# Replacements in a minibinder against a PadR family regulator

Our target is a PadR family transcriptional regulator from Intestinibacter.

Target sequence: MRYETLLKLFFGSEVGPEITINHINEFEDKIRRQLEVLKKYVVQLENAPIYEEAHKYFILTIKFGINSYEAYLKWCKEAKEVLGANIKGEK

Starting binder sequence: MPKPLTEEEIIKVIKELINKMPEEEKKIAERALEIIKEYVKDKSEEIRKIIYYAFFFLVADQLGDPEMTEAAFNLYLQRAREAAKN

All the structures and effects we discuss come from a prediction model, and real binding may differ.

Trial 1. We begin with F73I/L77W, in the binder's fourth helix. F73 sits among target V37, L38, Y41, L45, F58 and I62, and L77 lies against target Y41, Q44 and L45. The pair is predicted to be harmful, and the model cannot place the binder reliably. Both new residues are hydrophobic, so shape may be the problem. The starting sequence remains our working design, the best so far, on which each trial builds.

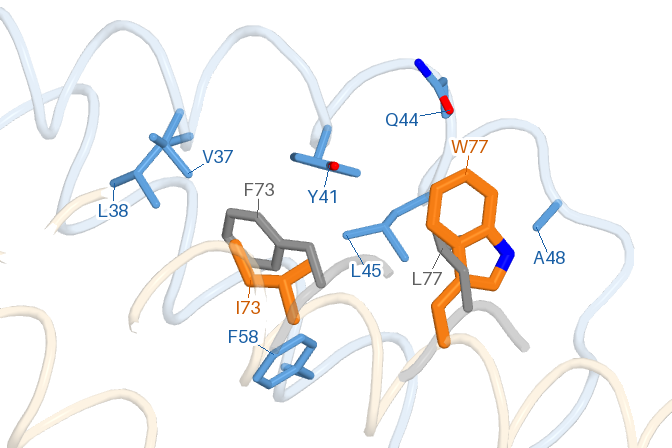
F73I/L77W near target V37, L38, Y41, Q44, L45 and F58, with old side chains gray, new ones orange and target residues blue, as in all close-ups. Only one of the repeated predictions is pictured each time, with dashes for its possible hydrogen bonds; the text counts only contacts that most of the models share.

Trial 2. Next comes L58R/A60D/F73M. In the binder's third helix, L58 touches target T61 and A60 has no consistent partner, while F73 occupies the hydrophobic patch we just met. Predicted affinity decreases sharply, leaving no dependable model of the complex. New charges beside a largely nonpolar contact could be costly, but we cannot separate their effect from the methionine's.

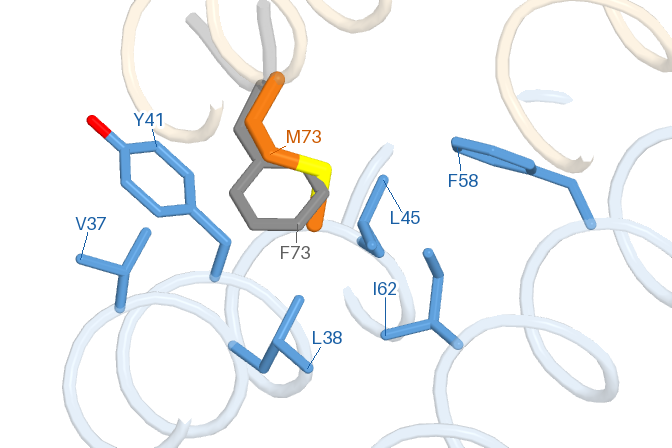
F73M with target V37, L38, Y41, L45, F58 and I62.

Trial 3. F73Y/Y76T changes two aromatic residues. Binder Y76, a turn beyond F73, rests against target L45, H55 and F58 and hydrogen-bonds to H55. The calculation strongly disfavors the pair and settles on no clear arrangement. Threonine is probably too short to cover what Y76 covers, and tyrosine at 73 may bring a hydroxyl into nonpolar surroundings.

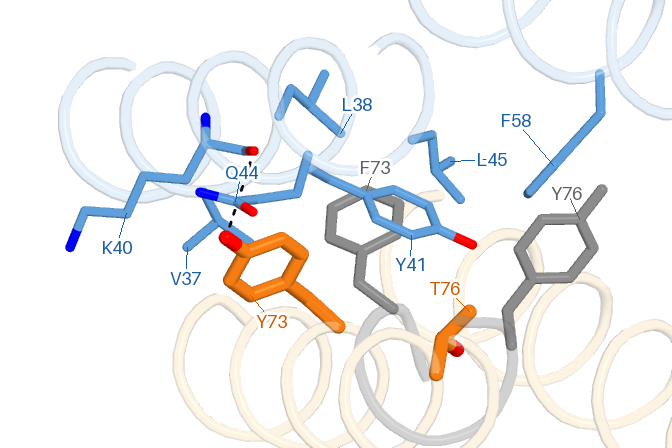
F73Y/Y76T with target V37, L38, K40, Y41, Q44, L45 and F58.

Trial 4. Now take L77K alone, at the leucine that meets target Y41, Q44 and L45. Predicted binding is reduced, and the binder's placement becomes uncertain. Here we can blame a single replacement. The likely reason is that leucine covers the target's ring and neighboring leucine well, whereas lysine brings a charge that prefers water.

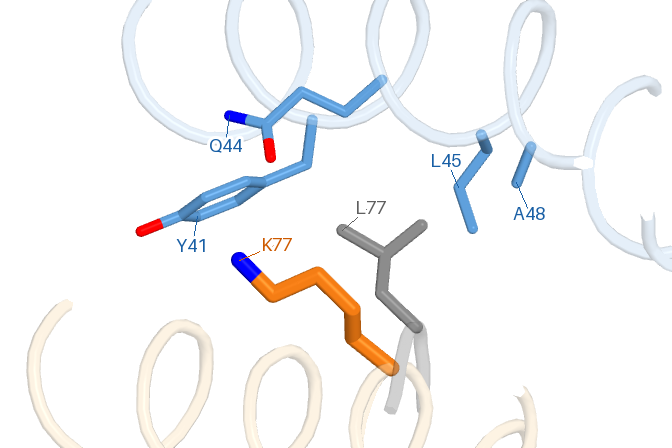
L77K with target Y41, Q44, L45 and A48.

Trial 5. With D65L/A84I we look at opposite ends of the interface. Binder D65, in the loop before the fourth helix, makes a backbone hydrogen bond with target Q34, and binder A84 just grazes target P49. Predicted affinity decreases steeply, with no trustworthy complex to inspect. Leucine retains the backbone groups, so any harm at 65 might come through the loop's shape. Alternatively, isoleucine may crowd the other end.

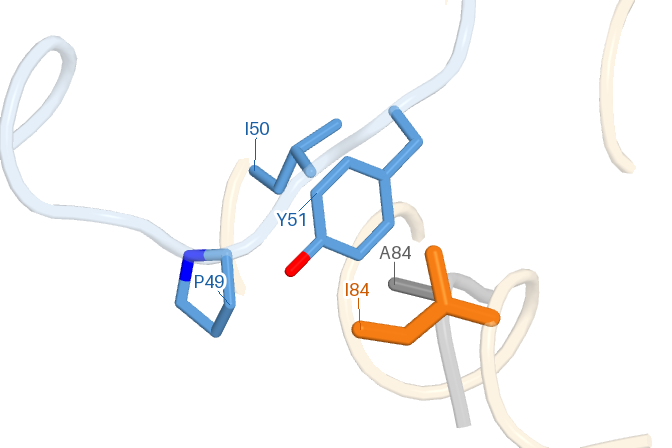
A84I with target P49, I50 and Y51.

Trial 6. I47T/D61M lies in the binder's third helix. I47 contacts target E52, and D61 hydrogen-bonds to target Q34 and Y69 while lying against that tyrosine. This combination is predicted to be very harmful, and the model loses track of where the binder sits. Methionine cannot reproduce aspartate's hydrogen bonds and threonine offers less nonpolar surface than isoleucine, so either could contribute.

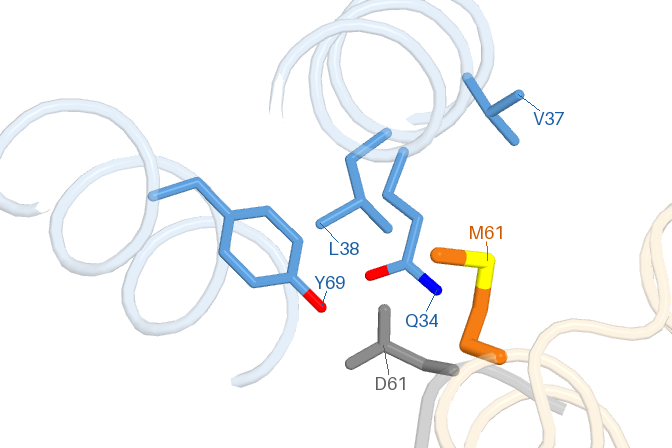
D61M with target Q34, V37, L38 and Y69.

Trial 7. Consider T69F/L77K. Binder T69 hydrogen-bonds to target Q34 and touches V37, and L77 again starts out against target Y41, Q44 and L45. Predicted binding is greatly reduced, and no reliable structure emerges. The drop exceeds that for L77K alone, suggesting that phenylalanine adds a cost, perhaps by putting a bulky ring where a small hydrogen-bonding residue fits.

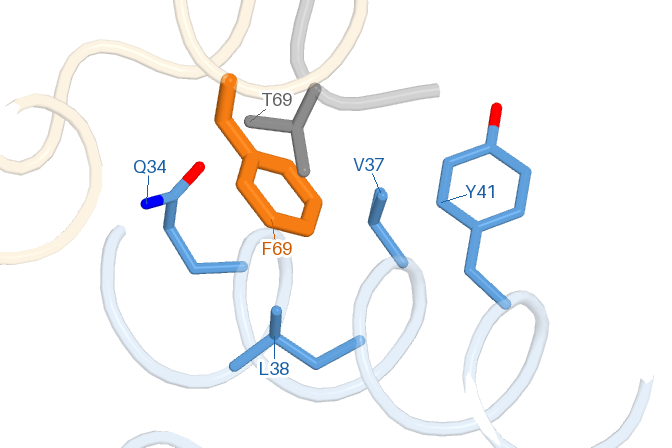
T69F with target Q34, V37, L38 and Y41.

Trial 8. F73Y/Y76F in effect moves a hydroxyl between two binder rings, from Y76, which bonds to target H55, to F73, in the patch around target L38 and F58. The exchange is heavily disfavored by the calculation, and the docking is left unresolved. It could both bury an unpaired polar group and remove a useful hydrogen bond.

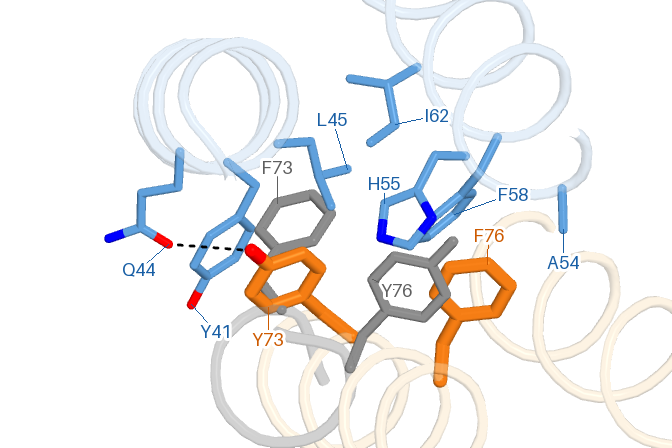
F73Y/Y76F with target Y41, Q44, L45, A54, H55, F58 and I62.

Trial 9. In E25W/Y76F/A84T, binder E25 of the second helix and A84 have only glancing contacts, with target M1 and P49 respectively, while Y76 engages target L45, H55 and F58. We see a large decrease in predicted affinity and no credible placement. Suspicion falls on the loss of the Y76 hydroxyl, shared with the previous trial, although the other replacements could also be responsible.

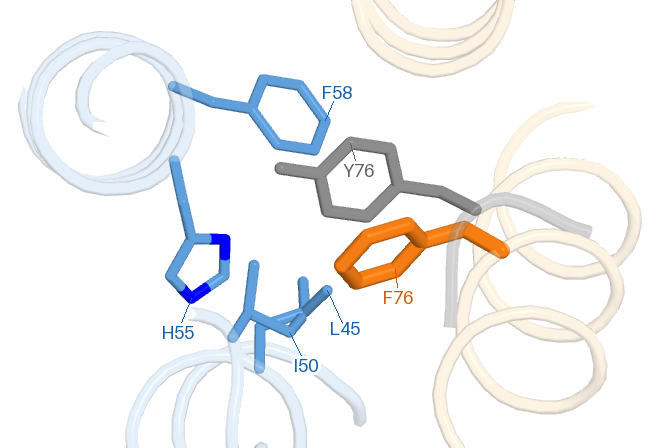
Y76F, with the variant laid onto the earlier design's pose, beside target L45, I50, H55 and F58.

Trial 10. Next is D61N/R79A/R81E. Binder D61 bonds to target Q34 and Y69, R79 has no regular partner, and R81 brushes target Q44. Predicted binding is essentially unchanged, though the binder shifts. N61 makes a backbone hydrogen bond with target Q34 and touches L38, E81 reaches target I50, and A79 stays free. Binder E24, F57 and L58 gain contacts with target Y3, Y41 and F58, respectively. Meanwhile binder D65 and T69 lose their bonds to Q34, and P66 leaves target R33. Gains and losses seem to cancel, and the working design stays.

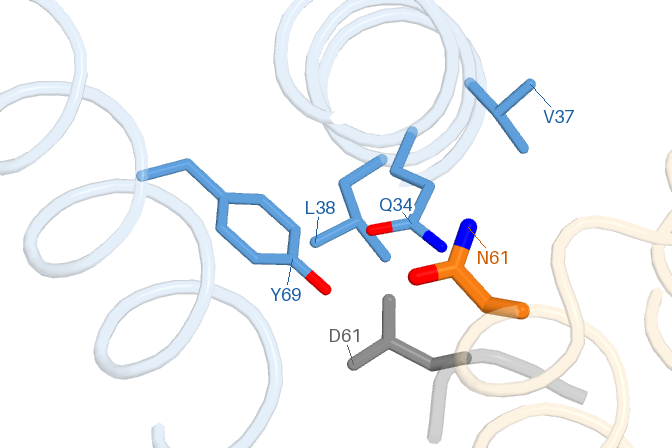
D61N with target Q34, V37, L38 and Y69.

Trial 11. F73H/A80F alters the binder's ring in the hydrophobic patch and the alanine that touches target I50. The calculation disfavors it by a wide margin and offers no firm position for the binder. Histidine may be too polar for the patch, or phenylalanine may fit poorly at 80.

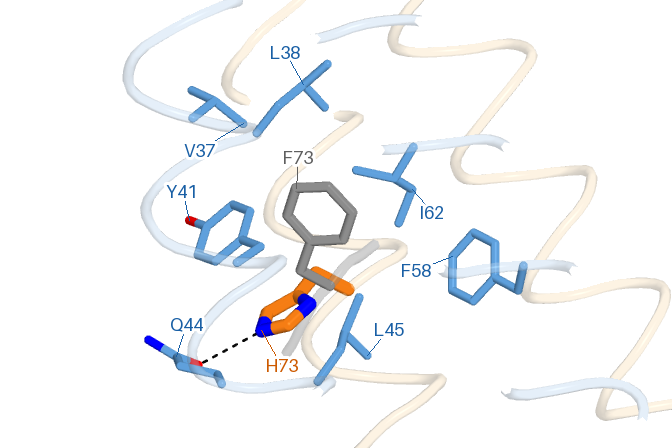
F73H with target V37, L38, Y41, Q44, L45, F58 and I62.

Trial 12. A60V enlarges a third-helix residue that has no lasting contact with the target. The replacement is predicted to be harmful. V60 only skims target Q34, but its neighbor D61 loses its hydrogen bond to Q34 and its packing against target Y69. Binder A54 also leaves target F58. New contacts, from binder I50 to target A54 and binder T69 to target Q34, evidently do not compensate. The branched valine probably disturbs how this helix sits.

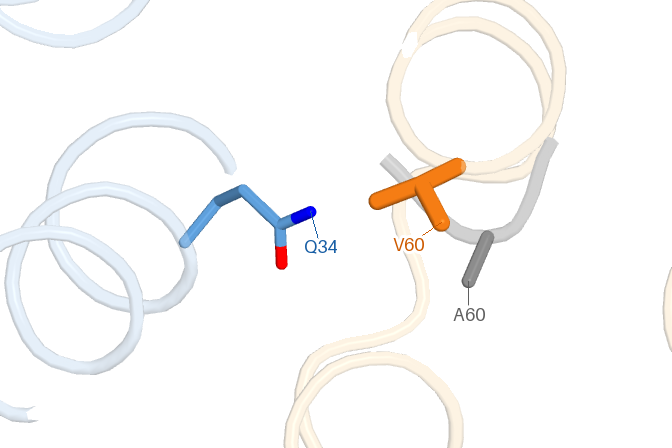
A60V with target Q34.

Trial 13. I50L changes a residue in the binder's third helix that lightly touches target E52. Predicted affinity increases, and this becomes the working design. L50 now rests properly against E52. Leucine branches farther from the backbone than isoleucine, which may help it reach the glutamate's nonpolar stem, and it generally suits helices better.

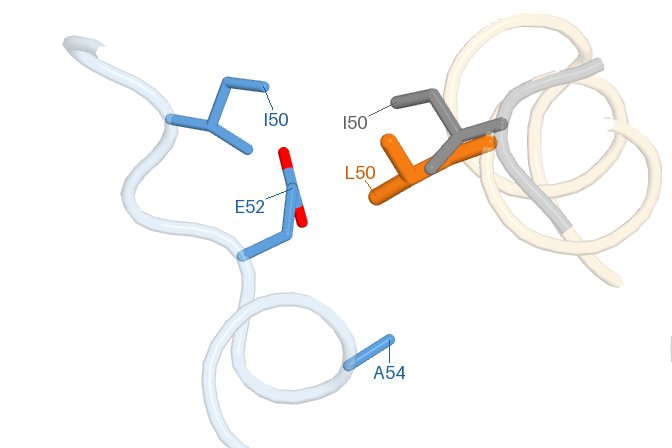
Binder I50L with target I50, E52 and A54.

Trial 14. We turn to F73L/A83V. Binder F73 spans target V37, L38, Y41, L45, F58 and I62, whereas A83, late in the same helix, has no steady partner. The pair is favored by the calculation, and both replacements enter the working design. L73 keeps only L38, Y41 and F58, while V83 picks up target I50. Binder E70 gains contact with target V37, and D65 loses its backbone bond to Q34. So the ring at 73 is dispensable here. The gain may come from leucine's fit, from valine extending the interface, or from both.

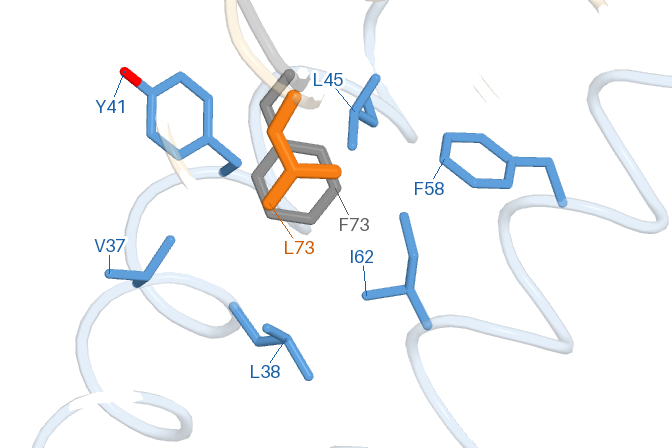
F73L with target V37, L38, Y41, L45, F58 and I62.

Trial 15. A54Q puts a longer, polar side chain where the binder's third helix meets target F58. It is predicted to be harmless, but brings no clear gain and is not kept. Q54 still touches F58, and elsewhere a hydrogen bond from binder R81 to target Q44 disappears. Perhaps glutamine's stem stands in for alanine while its amide stays exposed.

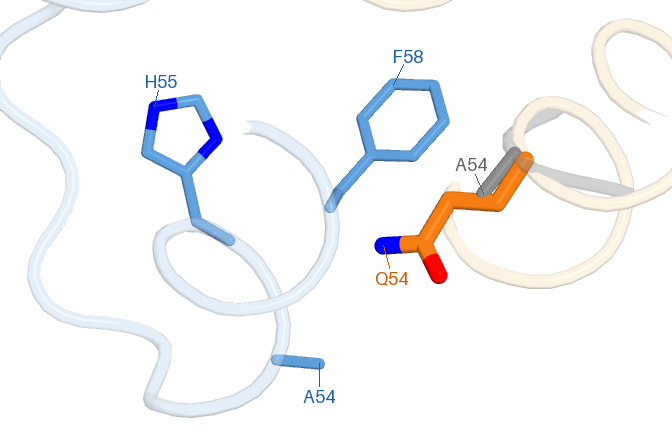
Binder A54Q with target A54, H55 and F58.

Trial 16. A54Q/A80L changes the binder alanines that face target F58 and I50, respectively. Predicted binding is about the same, so the working design stands. Q54 holds on to F58, and L80 contacts target H55 instead of I50. There seems to be room for a larger residue at 80, but it merely trades partners.

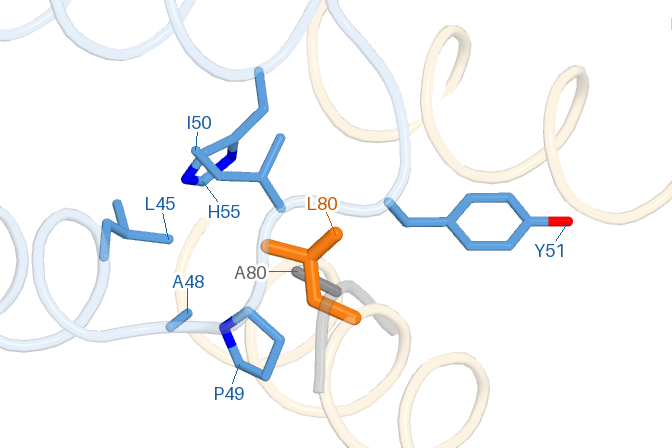
A80L with target L45, A48, P49, I50, Y51 and H55.

Trial 17. Now consider G64L/P66A/N74S. Binder G64, in the loop, makes only faint contact with target M1 and Q34. In the fourth helix, P66 touches target R33 and N74 touches target Y41. Predicted binding is improved, and we carry all three forward. L64 nestles among target K30, I31, Q34 and Y69. A66 keeps R33 and adds a backbone hydrogen bond with Q34, while S74 stays against Y41. Leucine plausibly fills a space that glycine leaves empty, and alanine has the backbone NH that proline lacks, though none of these replacements is tested alone.

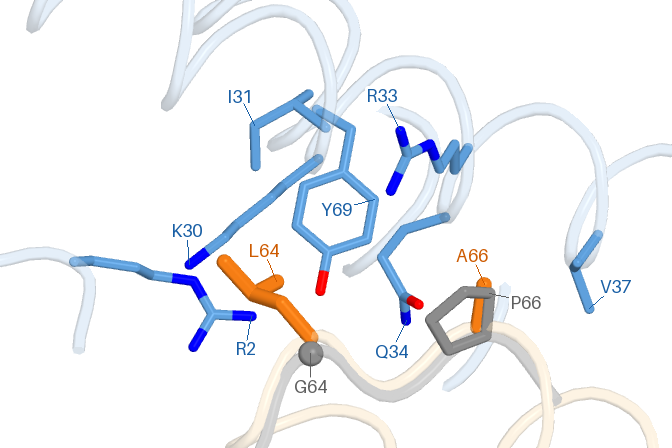
G64L/P66A with target R2, K30, I31, R33, Q34, V37 and Y69.

Trial 18. In A54Q/A84S, binder A54 faces target F58, and A84 by now sits against target P49 and I50. Predicted affinity decreases dramatically, and the model cannot dock the variant convincingly. Since A54Q is tolerated in an earlier working design, serine is the likelier cause, perhaps because its hydroxyl suits this nonpolar loop poorly. The glutamine could, however, behave differently in this background. Neither replacement is kept.

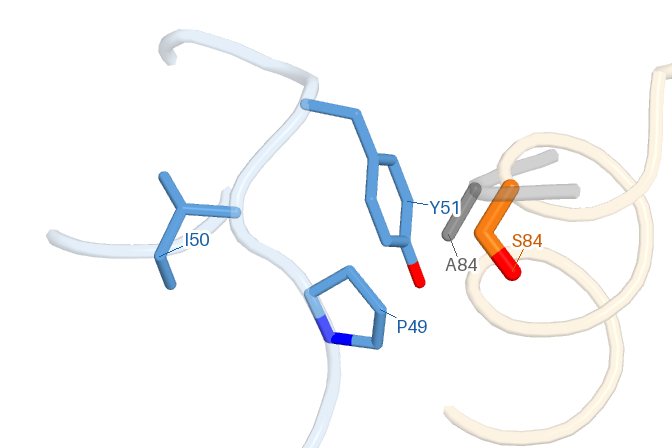
A84S with target P49, I50 and Y51.

The best design overall comes from trial 17 and carries I50L/G64L/P66A/F73L/N74S/A83V. Its predicted binding is much improved over the start, and its interface is modelled with confidence.

Final binder sequence: MPKPLTEEEIIKVIKELINKMPEEEKKIAERALEIIKEYVKDKSEEIRKLIYYAFFFLVADQLLDAEMTEAALSLYLQRAREVAKN

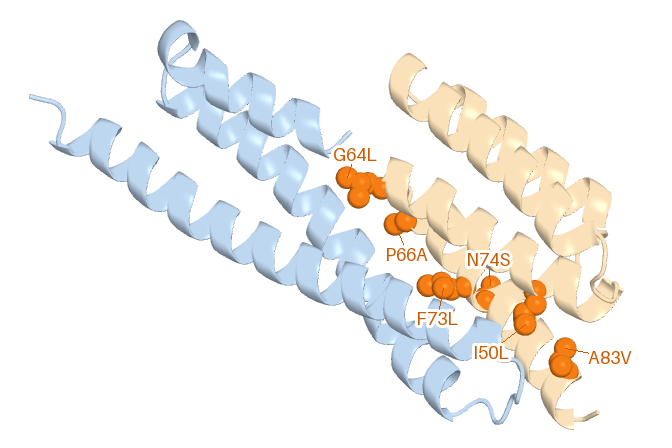
The whole final complex, with the target pale blue, the binder pale orange and the side chains that differ from the start as orange spheres.

So what does this target want? At the center, the predictions favor nonpolar cover for target L38, Y41, L45, F58 and I62, supplied by binder F57, L73, Y76 and L77. Phenylalanine and leucine both serve at 73. Designs with isoleucine, methionine, tyrosine or histidine there fare worse, though always alongside other replacements. The calculation also favors keeping the tyrosine at 76, which bonds to target H55.

Around that center, the favored design has polar partners. Binder D61 bonds to target Q34 and Y69 and, in the final model, forms a salt bridge with target R2. Binder T69 and the A66 backbone also bond to Q34, while E70 pairs with target K40 and bonds to Y41.

At the edges, the predictions favor modest hydrophobic side chains: binder L50 against target E52 and, as parts of successful combinations, L64 beside target I31 and Y69 and V83 against target I50. Binder positions 54 and 80 can accept larger residues, with no predicted benefit.

The clearest things the calculation tells us to avoid are lysine at binder position 77 and valine at 60, each harmful alone. Less certainly, it argues against a bulky ring at 69, methionine at 61, and larger or polar residues in place of the alanine at 84.